Side-chain swaps in a nanobody designed against an archaeal RNA-binding protein

The target is an RNA-binding protein from Methanomicrobiales, or possibly one domain of it: MEKKKKMSDTAYHELKPTIWIGKHGVTDTIIDEIRLQVKTRDAIKIKWLSSIEINPQSIVKDSGTTLLQIRGRTMVIKKKENK

The starting binder is a nanobody of 126 residues: DVQLVESGGGLVQAGGSLRVSCAASGRTFSTEAMGWFRQAPGKEREFVAAINLDFDITYYADSVKGRFTISRDSAKNTVYLQMNSLKPEDTAVYYCAAAEQFGYSKRYSPSGYDYWGQGTQVTVSS

This is the structural model for those sequences.
């Protein structure tokens, strides 16, 4: 369970968002919160406001995470695995 | 650059209900969160409730959960705190607060909020 490297695509649909990107877009606060949450969770789901544009690749680069899924206005990410 | 004015405080009997309001004005379009804190004499200002205005997600202190409801008027820059089943320990000055960015880890702390109202007194008699 801990350190599992994969999660089924079906399980991603059941995740509830725990980070919401509002009108200010991707801020340092958002990146910091991503870093905190992935320390204790296999994967997290991020949702963003329909009126803004985000760049998922920039988010994962800046937060040091791996992109698992993009669907509509959501993305699922996990902590990058090392050792 | 955002002004907050609370209203609706007063004296109420234990077990009673009261609704306080917070009207925001100024550059309110940039605000992501509003919330309520309270301060009793001799105590530090403590978190009561908050709402993420972009997604309408709400948060409550454990001591008020189930008794207090934070809400907003979708057409106005006004936030409400409906306080039911009031107890003498709810007696405090209630402060409205607002933040430009929703402070995930700071949402329970005064340091997570950028703007503050002057407060409204709520007194609950036994």
């Amino acid at each position: 369970m801990e350190k599992k490297k994969k999660m089924s695509d079906t399980a991603y649909h059941e995740l509830k968002p725990t980070i919401w990107i509002g009108k200010h877009g991707v801020t340092d606060t958002i990146i910091d919160e991503i870093r905190l949450q992935v320390k204790t969770r296999d994967a997290i789901k991020i949702k963003w406001l329909s009126s803004i544009e985000i760049n998922p690749q920039s988010i994962v680069k800046d937060s040091g995470t791996t992109l698992l899924q993009i669907r509509g206005r959501t993305m699922v990410i996990k902590k990058k695995e090392n050792k | 650059d955002v002004q907050l004015v609370e209203s609706g405080g007063g004296l109420v009997q234990a077990g009673g209900s009261l609704r306080v309001s917070c009207a925001a004005s100024g550059r309110t379009f940039s605000t992501e969160a509003m919330g309520w804190f309270r301060q009793a004499p001799g105590k530090e200002r403590e978190f009561v409730a908050a709402i993420n205005l972009d997604f309408d997600i709400t948060y409550y202190a454990d001591s008020v959960k189930g008794r207090f409801t934070i809400s907003r008027d979708s057409a106005k820059n006004t936030v409400y705190l409906q306080m039911n089943s009031l107890k003498p320990e709810d007696t405090a000055v209630y402060y409205c607060a607002a933040a430009e960015q929703f402070g995930y880890s700071k949402r329970y702390s005064p340091s997570g909020y950028d703007y503050w109202g002057q407060g409204t007194q709520v007194t609950v008699s036994s």

Residues are numbered sequentially along each chain, not by an antibody scheme. The site centres on a target strand carrying Trp20 and Ile21 and the following loop of Gly22, Lys23 and His24. It is flanked by Lys47, Trp48 and Leu49 and by a helix bearing Thr29, Ile30 and Glu33. The binder's CDR1 meets the loop, CDR2 covers the loop and strands, and CDR3 reaches towards the helix. All structures and binding outcomes here come from computation, with no experimental measurement behind them. Every swap is made in the binder, and each variant is built on and compared with the running best, initially the starting design.

The first variant changes threonine 31 to tryptophan in CDR1 and phenylalanine 55 to valine in CDR2. Thr31 hydrogen-bonds through its backbone to target Lys23, while Phe55 lies against target Trp20, Ile21, Trp48 and Leu49. The pair is predicted to bind far more weakly, and no reliable complex emerges. Valine may be too small for that hydrophobic patch, though the bulky tryptophan could also be responsible.

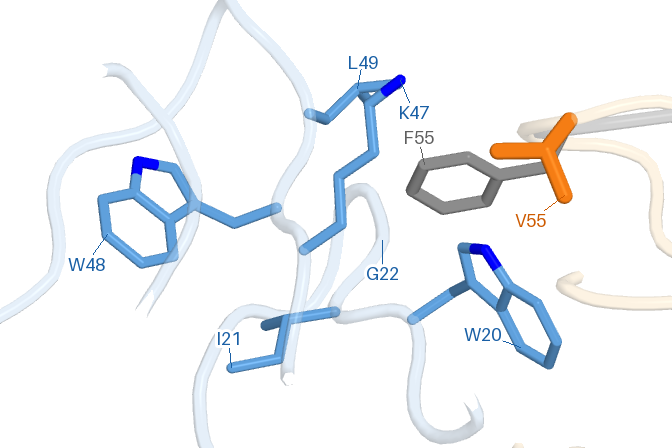
Phenylalanine 55 to valine, overlaid on the starting pose near target Trp20, Ile21, Trp48 and Leu49, with the old side chain gray, the new one orange and target residues blue. Each close-up shows one of several predicted models, with close polar atoms joined by dashes; a bond that most other predictions lack is treated as absent in the text.

Next come aspartate 54 to asparagine in CDR2 and serine 105 to threonine in CDR3. Asp54 rests against target Gly22, Lys23 and Leu49, forming a salt bridge with Lys23 and a hydrogen bond to its backbone; Ser105 only grazes target Glu33. This variant ranks far worse, and its placement is uncertain. Asparagine keeps aspartate's shape without its charge, a plausible cause that is not tested alone.

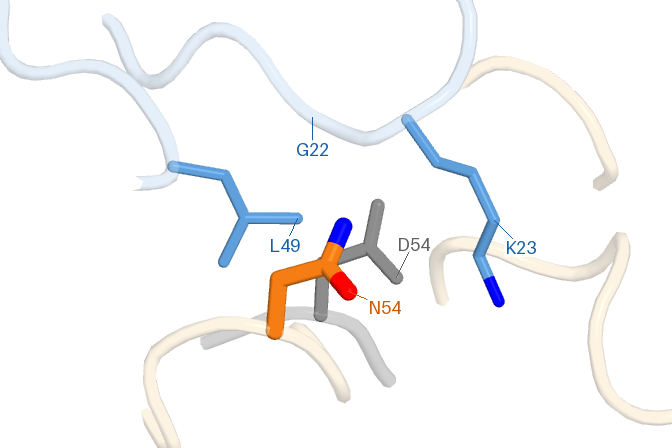
Aspartate 54 to asparagine, with target Gly22, Lys23 and Leu49.

Changing aspartate 54 to glutamate, by itself, lengthens the partner of target Lys23 by one methylene. The swap is expected to reduce affinity. Glu54 keeps the same contacts, salt bridge included, so they do not explain the loss. The longer chain may fit the loop less comfortably.

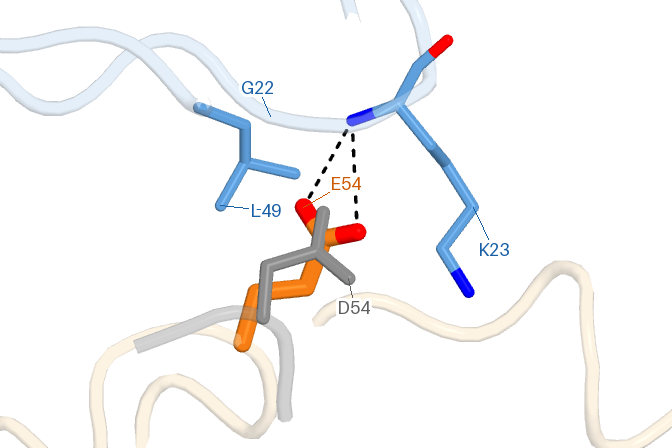
Aspartate 54 to glutamate, beside target Gly22, Lys23 and Leu49.

Serine 30 to isoleucine in CDR1 is then combined with aspartate 54 to tyrosine. The backbone of Ser30 hydrogen-bonds to target His24, next to the lysine that Asp54 holds. The modelled interaction gets much weaker, with no dependable binding geometry. Isoleucine could in principle keep a backbone bond, whereas tyrosine cannot keep a salt bridge.

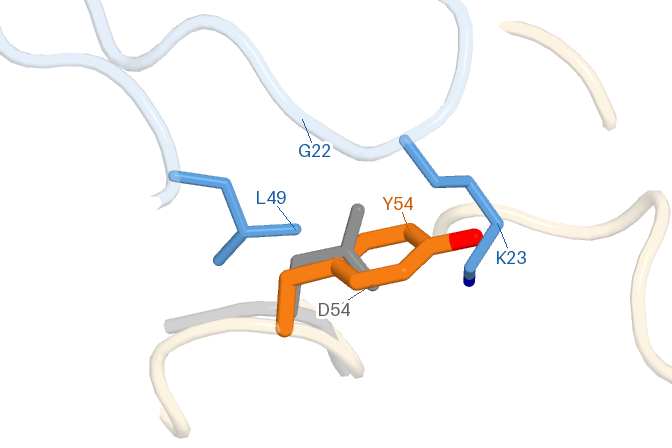
Aspartate 54 to tyrosine, overlaid on the starting pose near target Gly22, Lys23 and Leu49.

Aspartate 54 to tyrosine is also made alone, putting a ring where the carboxylate meets target Lys23. It is predicted to impair binding severely, and the complex is again poorly defined. This swap is therefore sufficient for a large loss, probably because it removes the charge and crowds the loop.

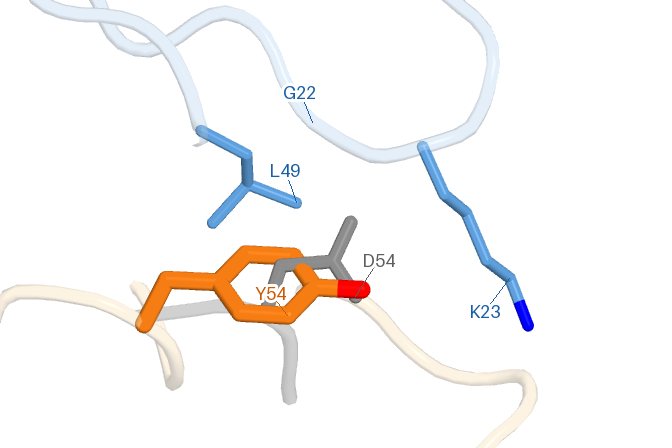
Aspartate 54 to tyrosine, with target Gly22, Lys23 and Leu49.

Another variant pairs aspartate 54 to asparagine with serine 105 to glycine, altering the salt bridge to target Lys23 and the faint contact with Glu33. Predicted affinity falls sharply, and the binder finds no convincing position. Similar results with different residues at 105 point to the shared asparagine, without proving it responsible.

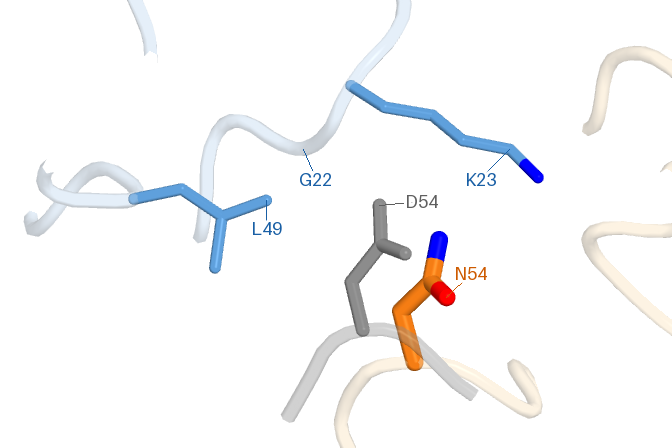
Aspartate 54 to asparagine, shown against target Gly22, Lys23 and Leu49.

Aspartate 54 to proline places a cyclic residue at the contact with target Gly22, Lys23 and Leu49. It ranks far worse and gives no trustworthy structure. Proline offers the lysine no charge and may also distort CDR2.

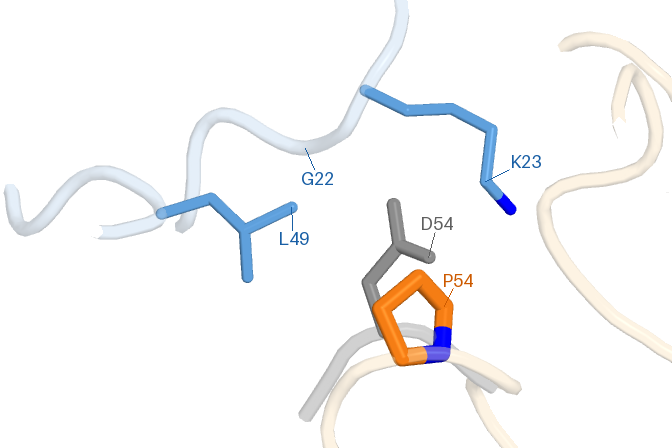
Aspartate 54 to proline, overlaid on the starting pose beside target Gly22, Lys23 and Leu49.

Aspartate 54 to serine is tried with glutamate 100 to phenylalanine in CDR3. Asp54 pairs with target Lys23, and the backbone of Glu100 bonds to His24. Together they are expected to reduce affinity greatly, leaving the binding mode unresolved. Losing the salt bridge is a likely cause, although the effect of Phe100 cannot be separated.

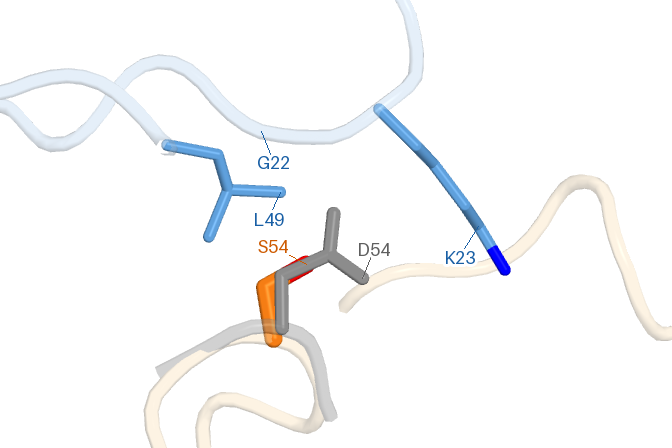
Aspartate 54 to serine, with target Gly22, Lys23 and Leu49.

The following swaps are isoleucine 57 to glycine in CDR2 and tyrosine 104 to tryptophan in CDR3. Ile57 leans on target Trp20, while Tyr104 touches Ile19, Ile30 and Glu33 and hydrogen-bonds to the Trp20 backbone. The modelled interaction becomes far weaker, with no credible arrangement of the chains. Glycine may leave Trp20 uncovered, or tryptophan may not fit between strand and helix.

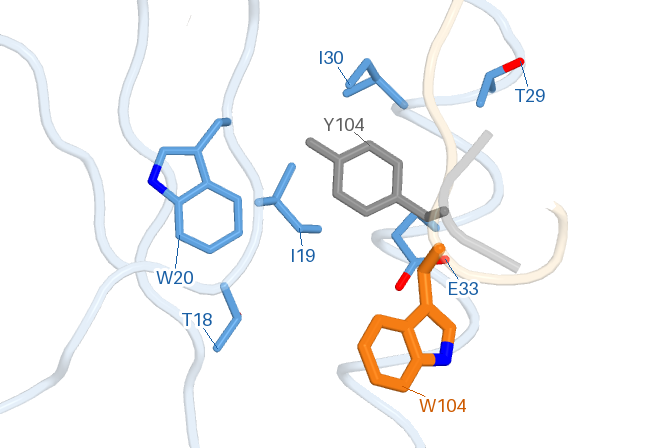
Tyrosine 104 to tryptophan, overlaid on the starting pose among target Ile19, Trp20, Ile30 and Glu33.

Tyrosine 104 to tryptophan returns alongside phenylalanine 55 to serine, so both aromatic residues flanking target Trp20 change. The variant is predicted to bind much more weakly and cannot be placed reliably. A small polar serine seems ill suited to the patch around target Trp48 and Leu49, but Trp104 is an equally possible cause.

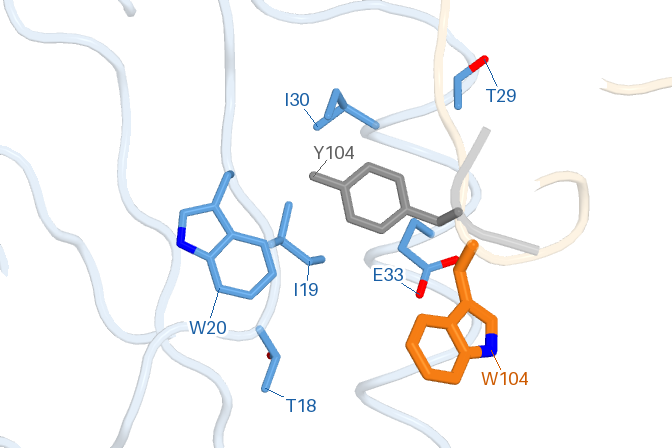
Tyrosine 104 to tryptophan, superimposed on the starting pose near target Ile19, Trp20, Ile30 and Glu33.

Threonine 31 to leucine is made together with serine 109 to arginine in CDR3. Thr31 has its backbone bond to target Lys23, and Ser109 has no lasting contact with the target. The combination is predicted to improve binding and becomes the running best, so both swaps are carried forward. Leu31 keeps the backbone bond and Arg109 gains no stable partner, leaving the benefit unexplained by their contacts. Either might help shape the binder's own loops.

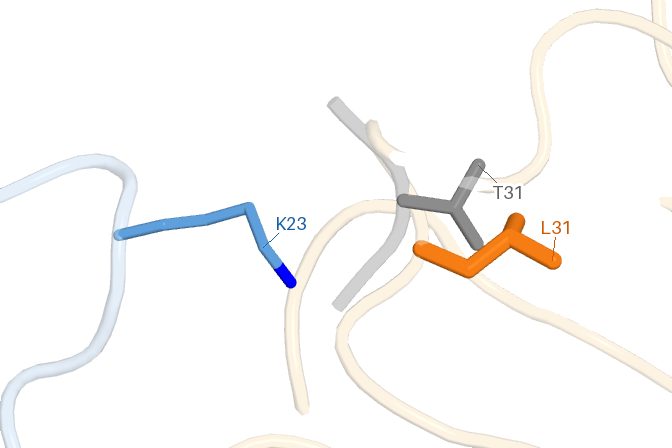
Threonine 31 to leucine, next to target Lys23.

On this background, phenylalanine 55 to tyrosine adds a hydroxyl to the ring lying against target Trp20, Ile21, Lys47, Trp48 and Leu49. Predicted binding is essentially unchanged, and Phe55 stays. Tyr55 keeps the packing and adds hydrogen bonds to the backbone of Ile21, Lys47 and Leu49. These may merely repay the cost of stripping water from the hydroxyl.

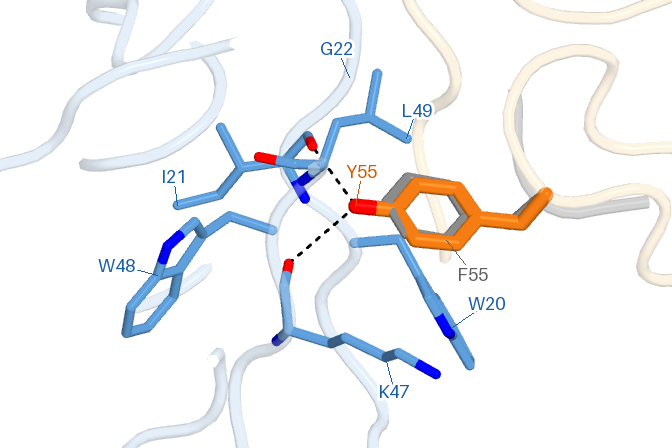
Phenylalanine 55 to tyrosine, among target Trp20, Ile21, Lys47, Trp48 and Leu49.

Aspartate 54 to glutamine and glutamate 100 to tyrosine then alter the residues bonded to target Lys23 and His24, respectively. The result ranks far worse. Gln54 retains the packing and hydrogen bond but forms no salt bridge, while Tyr100 keeps its backbone bond and also lies against His24. Contacts shift elsewhere too, with binder Leu31 and Tyr104 losing their bonds to Lys23 and Trp20. The missing charge fits the earlier pattern, though neither swap is isolated.

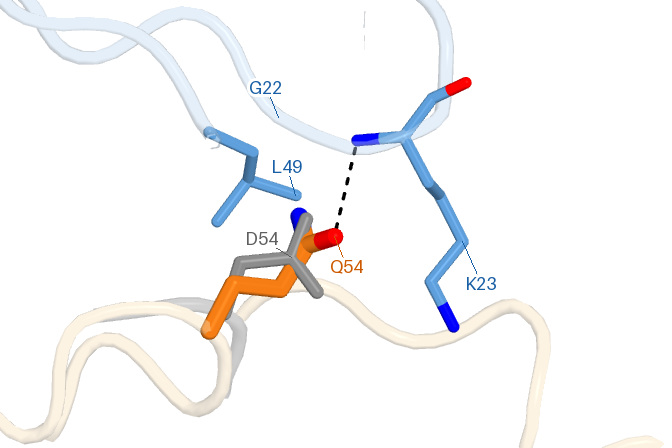
Aspartate 54 to glutamine, with target Gly22, Lys23 and Leu49.

Leucine 31 to glycine removes the side chain from a residue that meets target Lys23 through its backbone. The modelled interaction gets weaker. Gly31 still makes that bond, so the cause is probably indirect, perhaps a more flexible CDR1.

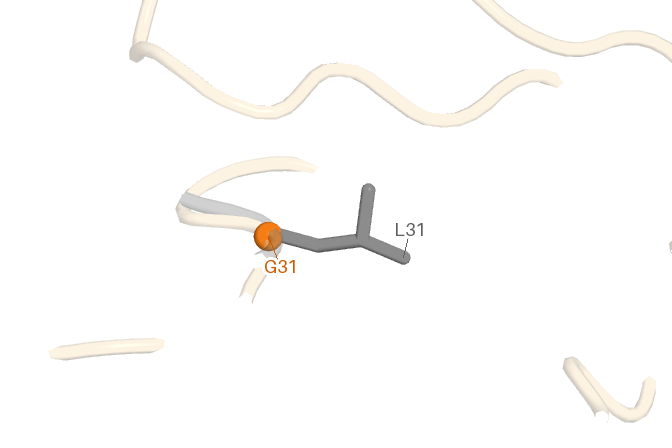
Leucine 31 to glycine, with no target residue near enough to be drawn.

Glycine 103 to leucine adds a side chain at a CDR3 position with no persistent target contact. It is expected to enhance affinity and joins the running best. Leu103 settles against Thr29 on the target helix. Binder Phe102 now touches Trp20, and binder Glu32 gains a bond to the Lys23 backbone. Meanwhile Tyr104 trades Ile19 and its Trp20 bond for Thr18, and Gln101 loses a bond to Thr29. The gain plausibly reflects both added nonpolar contact and a reseated CDR3.

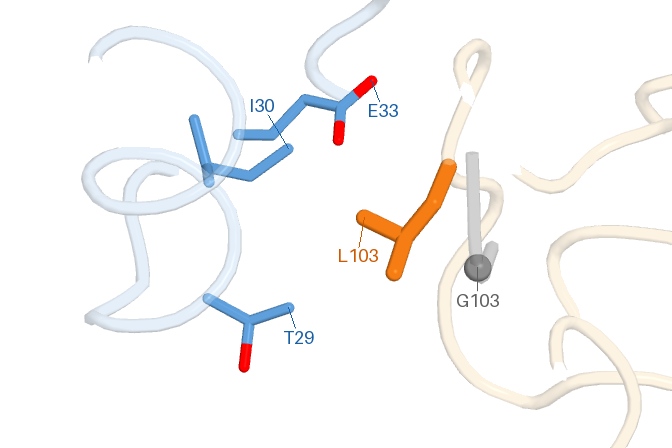
Glycine 103 to leucine, beside target Thr29, Ile30 and Glu33.

Tyrosine 59 to phenylalanine in CDR2 is paired with phenylalanine 102 to leucine in CDR3. In the running best, Tyr59 hydrogen-bonds to target Trp20 and Phe102 rests against it. The pair is predicted to impair binding. Phe59 touches Trp20 without the hydrogen bond, and Leu102 no longer holds on to the target. Either loss could account for the result.

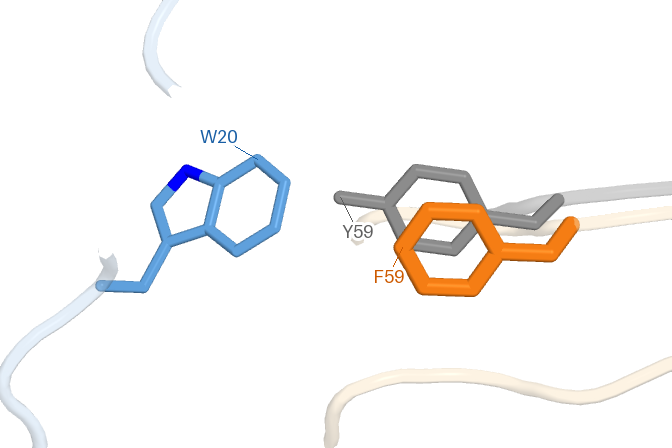
Tyrosine 59 to phenylalanine, next to target Trp20.

Aspartate 54 to valine and isoleucine 57 to leucine change the partner of target Lys23 and a neighbour of Trp20. Predicted affinity drops steeply. Leu57 still reaches Trp20, but Val54 touches only Leu49. Its lost hold on Gly22 and Lys23 is the likelier explanation.

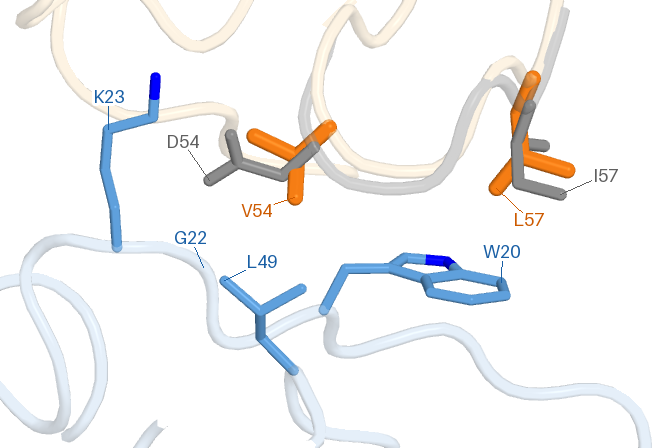
Aspartate 54 to valine and isoleucine 57 to leucine, with target Trp20, Gly22, Lys23 and Leu49.

Phenylalanine 102 to valine is combined with serine 105 to isoleucine. Phe102 contacts target Trp20, and Ser105 now hydrogen-bonds to Glu33 through both backbone and side chain. This variant is predicted to bind far more weakly. Val102 loses Trp20, while Ile105 keeps the backbone bond but presents hydrocarbon to the carboxylate of Glu33. Both changes may contribute, and new contacts from binder Leu103 and Tyr104 to Glu33 apparently do not compensate.

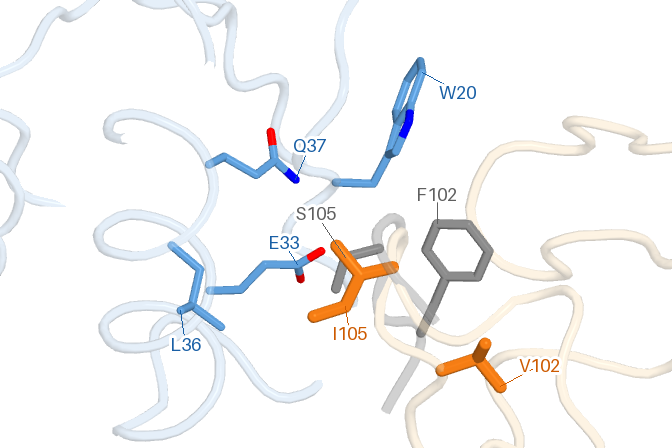
Serine 105 to isoleucine and phenylalanine 102 to valine, with target Trp20, Glu33, Leu36 and Gln37.

The best design overall carries threonine 31 to leucine, glycine 103 to leucine and serine 109 to arginine. It ranks far better than the start, and its interface is predicted with confidence: DVQLVESGGGLVQAGGSLRVSCAASGRTFSLEAMGWFRQAPGKEREFVAAINLDFDITYYADSVKGRFTISRDSAKNTVYLQMNSLKPEDTAVYYCAAAEQFLYSKRYRPSGYDYWGQGTQVTVSS

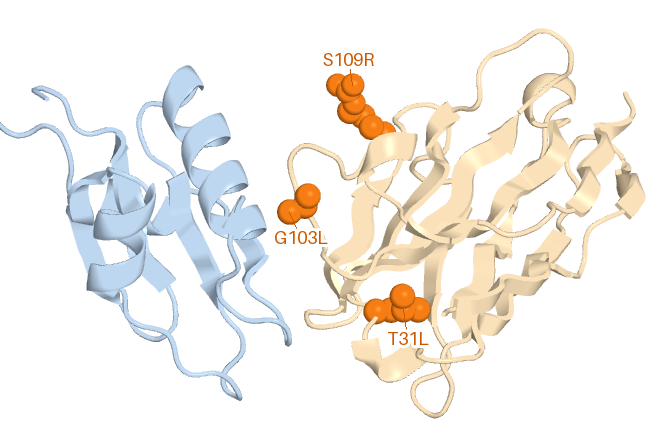
The whole final complex, with the target pale blue, the binder pale orange and the side chains that differ from the start as orange spheres.

For this target, the predictions favor a short acidic side chain at binder position 54, facing target Lys23. Aspartate does best, glutamate costs something, and every variant with a neutral residue there ranks far worse. They favor an aromatic ring, phenylalanine or tyrosine, at position 55, with Ile57, Tyr59 and Phe102 also surrounding target Trp20. Towards the helix, they favor leucine at 103 against Thr29 and a small polar residue such as serine at 105 beside Glu33. Binder positions 30, 31 and 100 hold the Lys23 and His24 loop through their backbones, yet leucine is still preferred to glycine at 31. Arg109 is supported only in company with Leu31. The predictions argue most firmly against removing the charge at 54. On the less certain evidence of paired swaps, they also discourage smaller side chains around Trp20 and tryptophan at 104.